The target is a recombinase family protein from Enterococcus.

Target sequence: MKYGYVRVSTRSQFEKETYLKQIEILKAEGVLEDNIFIENVSGKNTKDRPVFNNLIEILKENDTLIVTKLDRLARNTADALKIAELLTSKNITLNILNMGILDNKPSGKLMFTMFSAFAEFERNLIAERMLEGREYKRQNDLD

Starting minibinder sequence: SLERRYREFKRTLRPLFEEAKRYFREHSSPEQREEDFELVERLYSQFLEMGEERFERYRELERRR

The predicted pose of the binder on its target:
Amino acid sequence: MKYGYVRVSTRSQFEKETYLKQIEILKAEGVLEDNIFIENVSGKNTKDRPVFNNLIEILKENDTLIVTKLDRLARNTADALKIAELLTSKNITLNILNMGILDNKPSGKLMFTMFSAFAEFERNLIAERMLEGREYKRQNDLD
Amino acid sequence: SLERRYREFKRTLRPLFEEAKRYFREHSSPEQREEDFELVERLYSQFLEMGEERFERYRELERRR
């Protein structure tokens, strides 16, 4: 069964149009509307993901989780890797439409390896800015 | 420096790409090999693009300081 996950902020008309585009793309990939899970991050704590956590509990072996971009899944690559490892351990396919498929096949392992390299690069860029004492955490999910 | 970290990323990524090409050349059937090779090329391009975007984002923040 195919499932979709959509993250949206309701802070602007642009964000509403972006969310509708995500839904359209997921439907084009064969995700039934009832299987599209929508998380609204306009609330108080952007780290709370009750919709995502419920979706993870619903997913079963041989299901596919589809997101349009990596930043819809996680705030950084390291967290995305943790999610992908969890899904792969349950034989659930993760398809990040602008990047590729993470599964137990050799192609999925290549994807994991490249993600790992990117996560280290991302961490190193953050470390280079340590003198400013600032990370994007203060501005919540700027992408 | 940001530039050094970006160069390190590219240097790390290239051997992974070459190793993947060698692996699929040795282990994929002729029909599967074409599809696997296209995947390897696409992933390499995508991660290079992601790396450049992230580098430019942080460089822009440094300039606005």

Every structure and outcome described here is computed, and nothing has been measured.

The first step makes the substitutions F24Y and F55L, and predicted binding is about the same. In the binder's first helix, Phe24 rests against the target's Pro106 and Ser107, whereas Tyr24 hydrogen bonds to the Ser107 backbone. Position 55, in the second helix, only grazes the target with either side chain, and binder Leu2 loses contact with target Glu128. Trading packing for a hydrogen bond appears to bring no net gain, so the starting design remains the running best.

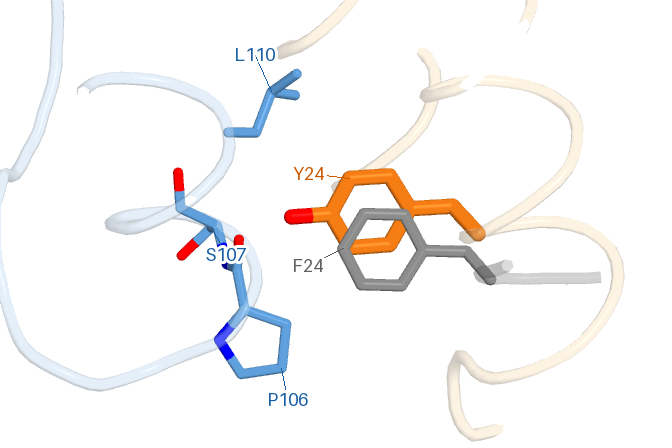
F24Y, with the old side chain in gray, the new one in orange, and target Pro106, Ser107 and Leu110 in blue. Dashes in these pictures mark polar contacts in a single prediction; only those that persist from model to model count as bonds in the text.

With L39S and F47M, computed binding again holds level. In the second helix, Leu39 only brushes target Ser107, so serine has little to lose there. Phe47 lies in a hydrophobic patch of target Met99, Met111, Met114, Phe115 and Phe118, and the slimmer Met47 no longer reaches Met111 or Phe118. Other contacts shift, and new packing of binder Leu16 and Leu43 against target Met114 may compensate. Neither substitution is kept.

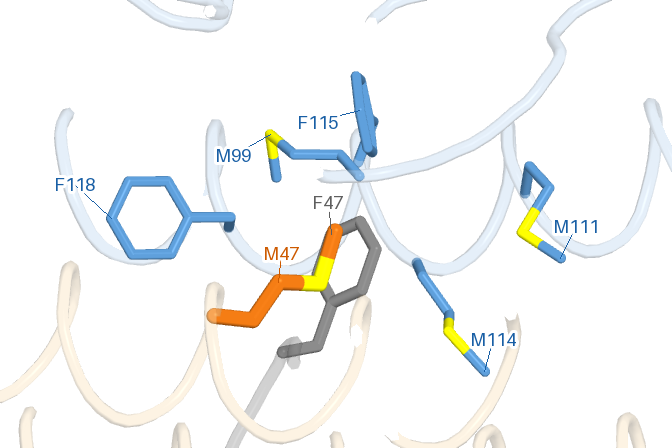
F47M beside target Met99, Met111, Met114, Phe115 and Phe118.

R5H, near the start of the first helix, scores on a par with the running best. Arg5 lies against target Asn124 and forms a salt bridge with Glu128. His5 replaces that bridge with a hydrogen bond and adds contact with target Phe121, while binder Leu43 loses target Met111. The gains and losses seem to cancel, and Arg5 stays.

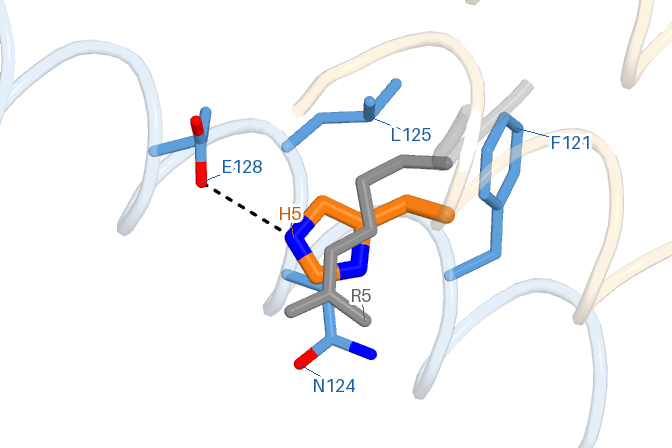
R5H with target Phe121, Asn124, Leu125 and Glu128.

Next comes F9Y, and predicted binding is stronger. Both rings extend from the first helix onto target Ala117, Phe118 and Phe121. Tyrosine preserves the aromatic packing and adds a hydroxyl, but no new partner appears, so the contacts do not explain the gain. Tyr9 enters the running best.

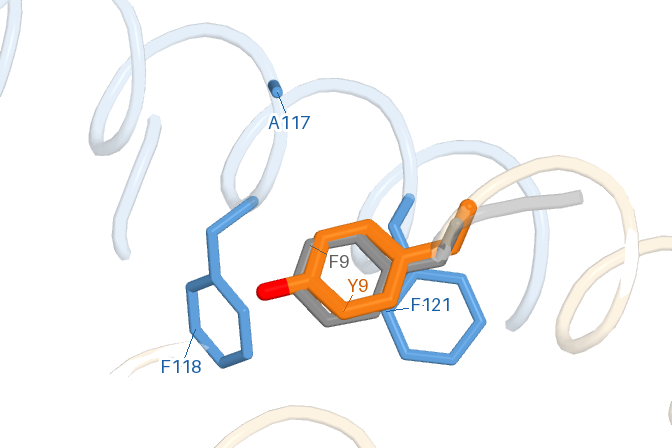
F9Y against target Ala117, Phe118 and Phe121.

Combining R5H, L16I and L43Y improves the modelled interface. In the running best, Leu43 of the second helix touches target Leu110. The larger Tyr43 also reaches Gly100 and Met111 and hydrogen bonds to the backbone of Ile101, in a target strand. Binder Ile16 keeps leucine's contact with target Thr113 and adds Met114, while His5 again swaps the salt bridge to target Glu128 for a hydrogen bond. Tyr43 is a plausible source of the gain, since it offers both a packing surface and a polar tip, but this step does not isolate it. All three substitutions are carried forward.

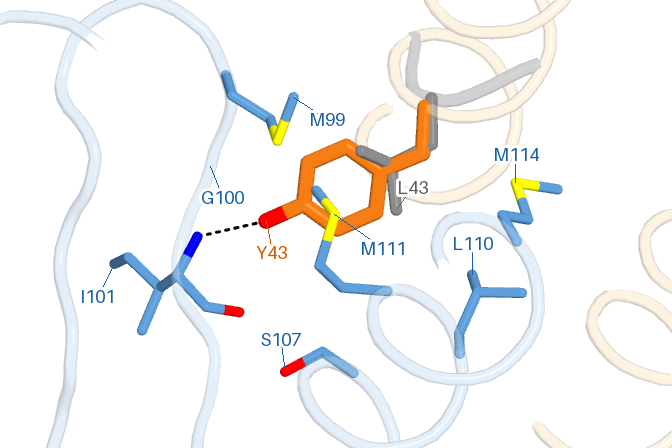
L43Y among target Met99, Gly100, Ile101, Ser107, Leu110, Met111 and Met114.

Y44R and R54Y, both in the second helix, leave computed binding roughly unchanged. Tyr44 sits against target Met114, which Arg44 only skims. Tyr54 keeps Arg54's contact with target Phe118, loses Leu125, and lies against Glu122 without the salt bridge. Around target Met114, binder Phe17 and Tyr43 take over from Leu13 and Ile16, which may cushion the change. The pair is dropped.

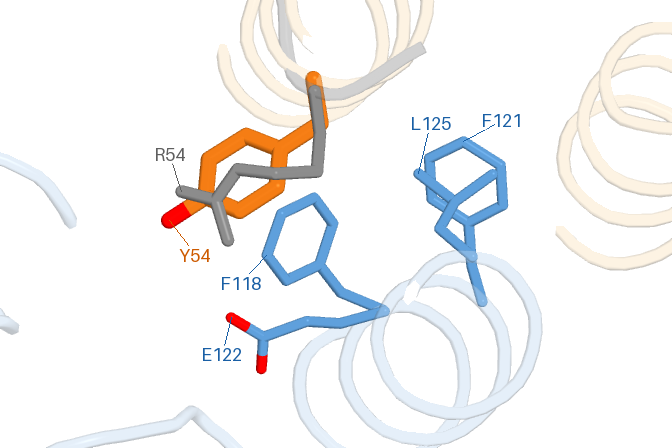
R54Y near target Phe118, Phe121, Glu122 and Leu125.

R65Q makes no appreciable difference to predicted binding. At the binder's C-terminus, Arg65 has no persistent partner and Gln65 merely brushes target Arg129, so little seems to be at stake. The running best keeps its arginine.

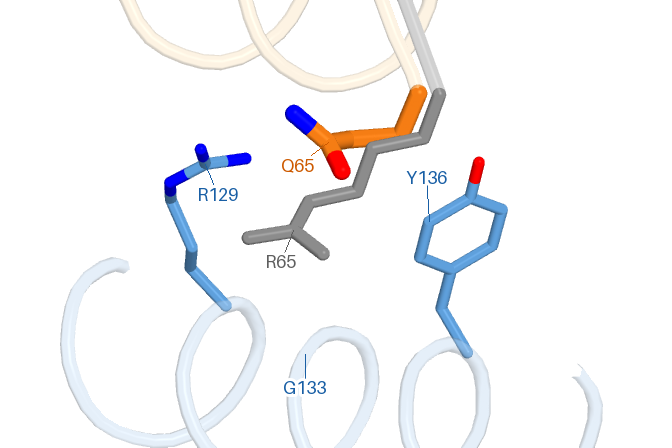
R65Q with target Arg129, Gly133 and Tyr136.

A design carrying A20G, F47L and M50F scores about level with the running best. In the first helix, Gly20 gives up most of alanine's contact with target Leu110, which binder Tyr43 also loses. Leu47 stays in the hydrophobic patch but misses target Phe115. One turn along, Phe50 retains methionine's contacts with target Met99 and Phe118 and adds Asn98. The larger residue may offset its smaller neighbour, but none of the three is retained.

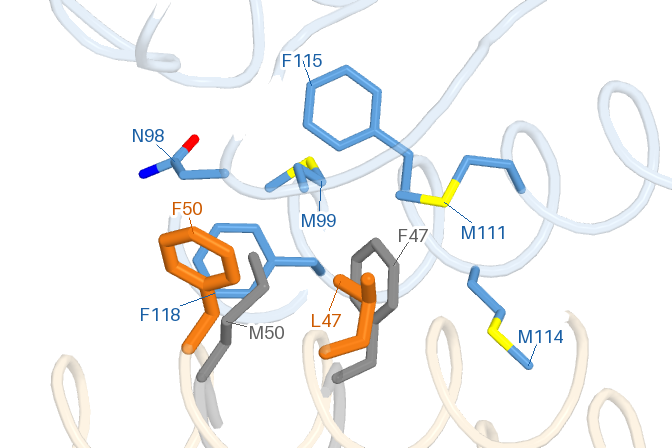
F47L and M50F beside target Asn98, Met99, Met111, Met114, Phe115 and Phe118.

After Y43I and F47Y, computed binding goes down. Ile43 touches only target Met111, giving up Gly100, Leu110 and the hydrogen bond to Ile101. Tyr47 gains packing and a backbone hydrogen bond at target Met99 but loses Met111. The cost could come from removing Tyr43, from bringing a hydroxyl into a greasy patch, or from both. The running best stands.

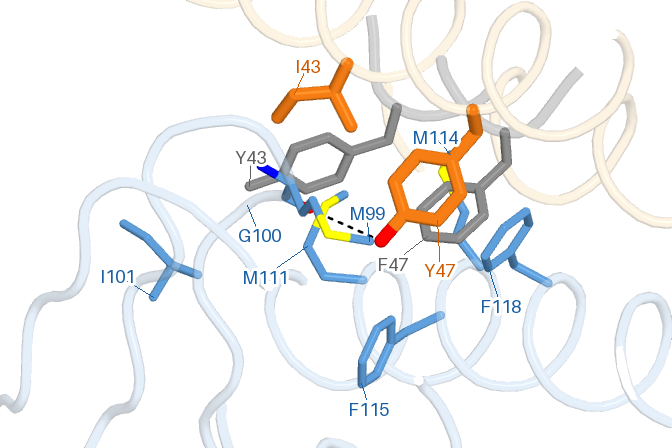
F47Y and Y43I with target Met99, Gly100, Ile101, Met111, Met114, Phe115 and Phe118.

The next step introduces Y9W, I16L and Y23I along the first helix, and predicted binding is far weaker. Beforehand, Tyr9 lies on target Ala117, Phe118 and Phe121, Ile16 on Thr113 and Met114, and Tyr23 on Pro106. The variant cannot be placed reliably on the target, so it offers no new contacts to interpret. Earlier designs tolerate Leu16, which casts suspicion on the bulk of Trp9 or the missing ring at position 23. All three are discarded.

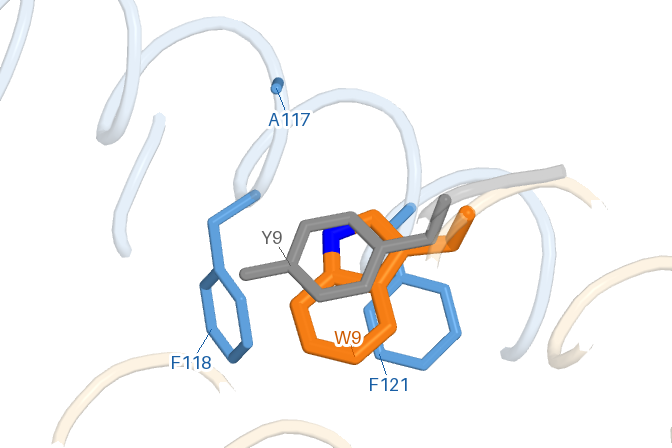
Y9W with target Ala117, Phe118 and Phe121.

With Q46L and R54L in the second helix, computed binding goes up. Leu46 stays against target Met99, though without glutamine's hydrogen bond to its backbone. Leu54 surrenders the salt bridge with target Glu122 but nestles against that residue and Phe121, while keeping Phe118 and Leu125. Binder His5 shifts its packing from target Glu128 to Leu125, and binder Leu2 also leaves Glu128. This largely nonpolar surface seems to reward hydrophobic fit over the lost polar bonds, although the two leucines cannot be judged separately. Both join the running best.

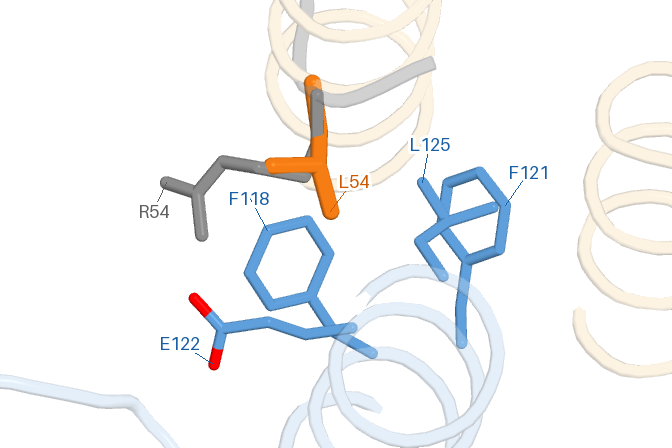
R54L among target Phe118, Phe121, Glu122 and Leu125.

G51E scores far below the running best. Gly51, in the second helix, just grazes target Phe118 and Phe121, and with glutamate there the binder has no dependable placement. Glycine probably lets the helix approach these rings closely, leaving neither room nor a polar environment for a charged side chain. Gly51 stays.

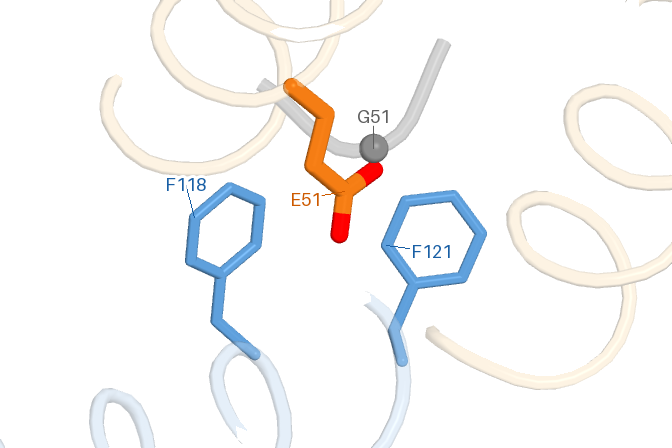
G51E next to target Phe118 and Phe121.

When F24L, F47Q and F55M are made together, the modelled interface deteriorates sharply. Leu24 loses phenylalanine's hold on target Pro106 and Ser107, and Gln47 retains only Met114 of the target's hydrophobic patch. Met55 gains packing against target Phe121 and Leu125, while binder Phe17 replaces Leu13 and Ile16 on target Met114. Since methionine and leucine are tolerated at position 47 in other combinations, glutamine's polarity is a likely cause, though the loss at position 24 may contribute. None is carried forward.

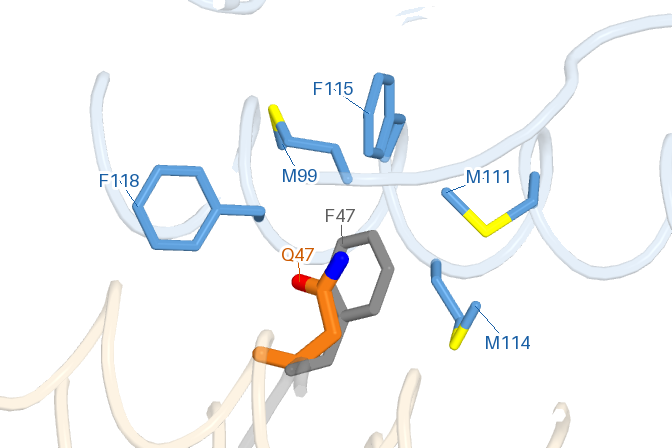
F47Q with target Met99, Met111, Met114, Phe115 and Phe118.

R65Q returns on the current running best, and predicted binding barely moves. Here Arg65 forms a salt bridge with target Glu132 but also sits near the positive charge of target Arg129. Gln65 only skims Arg129, so it may remove an attraction and a repulsion together. It is not adopted.

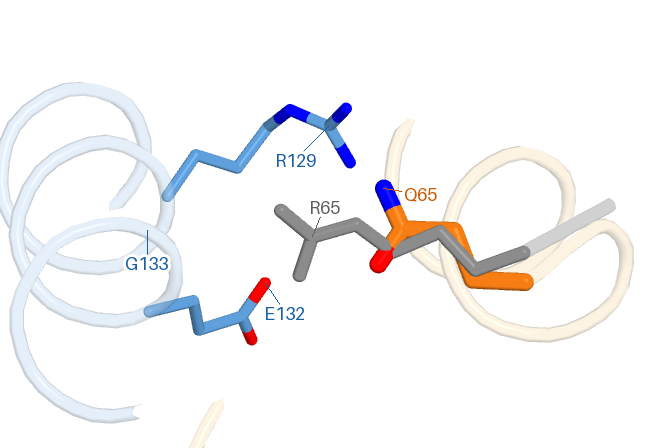
R65Q near target Arg129, Glu132 and Gly133.

V40I and Y43F give weaker predicted binding. In the second helix, Ile40 contacts target Leu110 just as valine does. Phe43 keeps target Leu110 and Met111 but loses Gly100 and, lacking a hydroxyl, the hydrogen bond to Ile101. Together with the Y43I step, this suggests that the hydroxyl matters, though each of those steps includes another substitution. Val40 and Tyr43 remain.

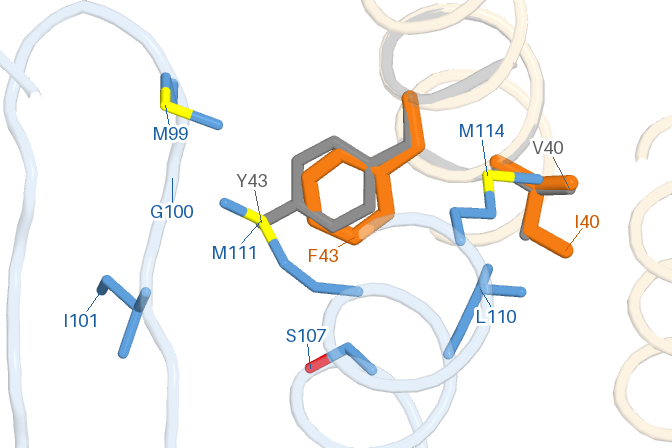
Y43F and V40I among target Met99, Gly100, Ile101, Ser107, Leu110, Met111 and Met114.

With Y9F, Y58A and R65Q, computed binding is about the same. Phe9 touches the same target residues as Tyr9. Late in the second helix, Ala58 exchanges tyrosine's contacts with target Leu125, Ile126 and Arg129 for Met130, while binder Leu54 and Leu61 pick up target Leu131. Gln65 loses both of arginine's charge interactions, and binder Glu62 no longer lies near the like-charged target Glu132. This rearrangement may mask any cost of undoing F9Y. The running best is unchanged.

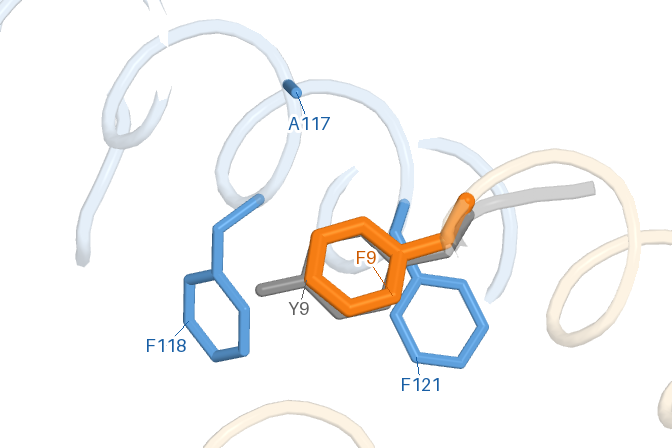
Y9F against target Ala117, Phe118 and Phe121.

The best design overall carries R5H, F9Y, L16I, L43Y, Q46L and R54L. Its predicted binding is far stronger than that of the starting design, and its interface is modelled with confidence.

Final sequence: SLERHYREYKRTLRPIFEEAKRYFREHSSPEQREEDFELVERYYSLFLEMGEELFERYRELERRR

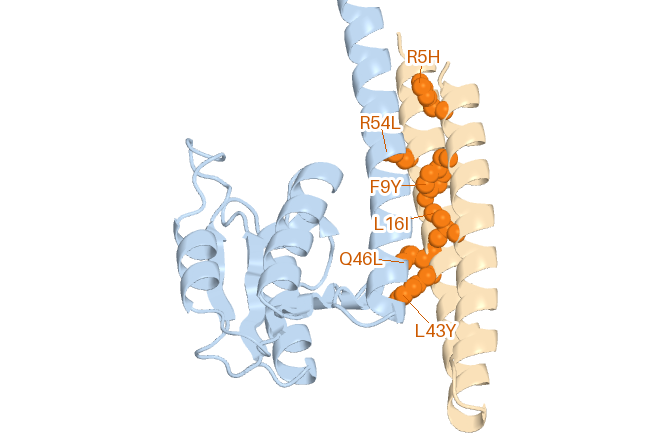
The whole final complex, with the target in pale blue, the binder in pale orange, and side chains that differ from the start as orange spheres.

The predictions favor a binder whose two helices cover the target's hydrophobic face, from Leu110 to Leu125 together with Met99, with mostly nonpolar side chains. Binder position 47 is central and suits phenylalanine, with leucine or methionine tolerated in combination. Tyrosine is preferred at position 9, against target Phe118 and Phe121, and apparently at 43, where it reaches the backbone of target Ile101. Leucines at 46 and 54 are favored as a pair. Binder Leu13 and Ile16 cover target Met114, and the rings at 23 and 24 cover target Pro106. Salt bridges from positions 5, 54 and 65 appear dispensable.

The clearest thing to avoid is glutamate in place of binder Gly51. On the less direct evidence of combined substitutions, the predictions also disfavor removing the Tyr43 hydroxyl, placing glutamine at 47 or tryptophan at 9, and replacing the rings at 23 or 24 with aliphatic side chains.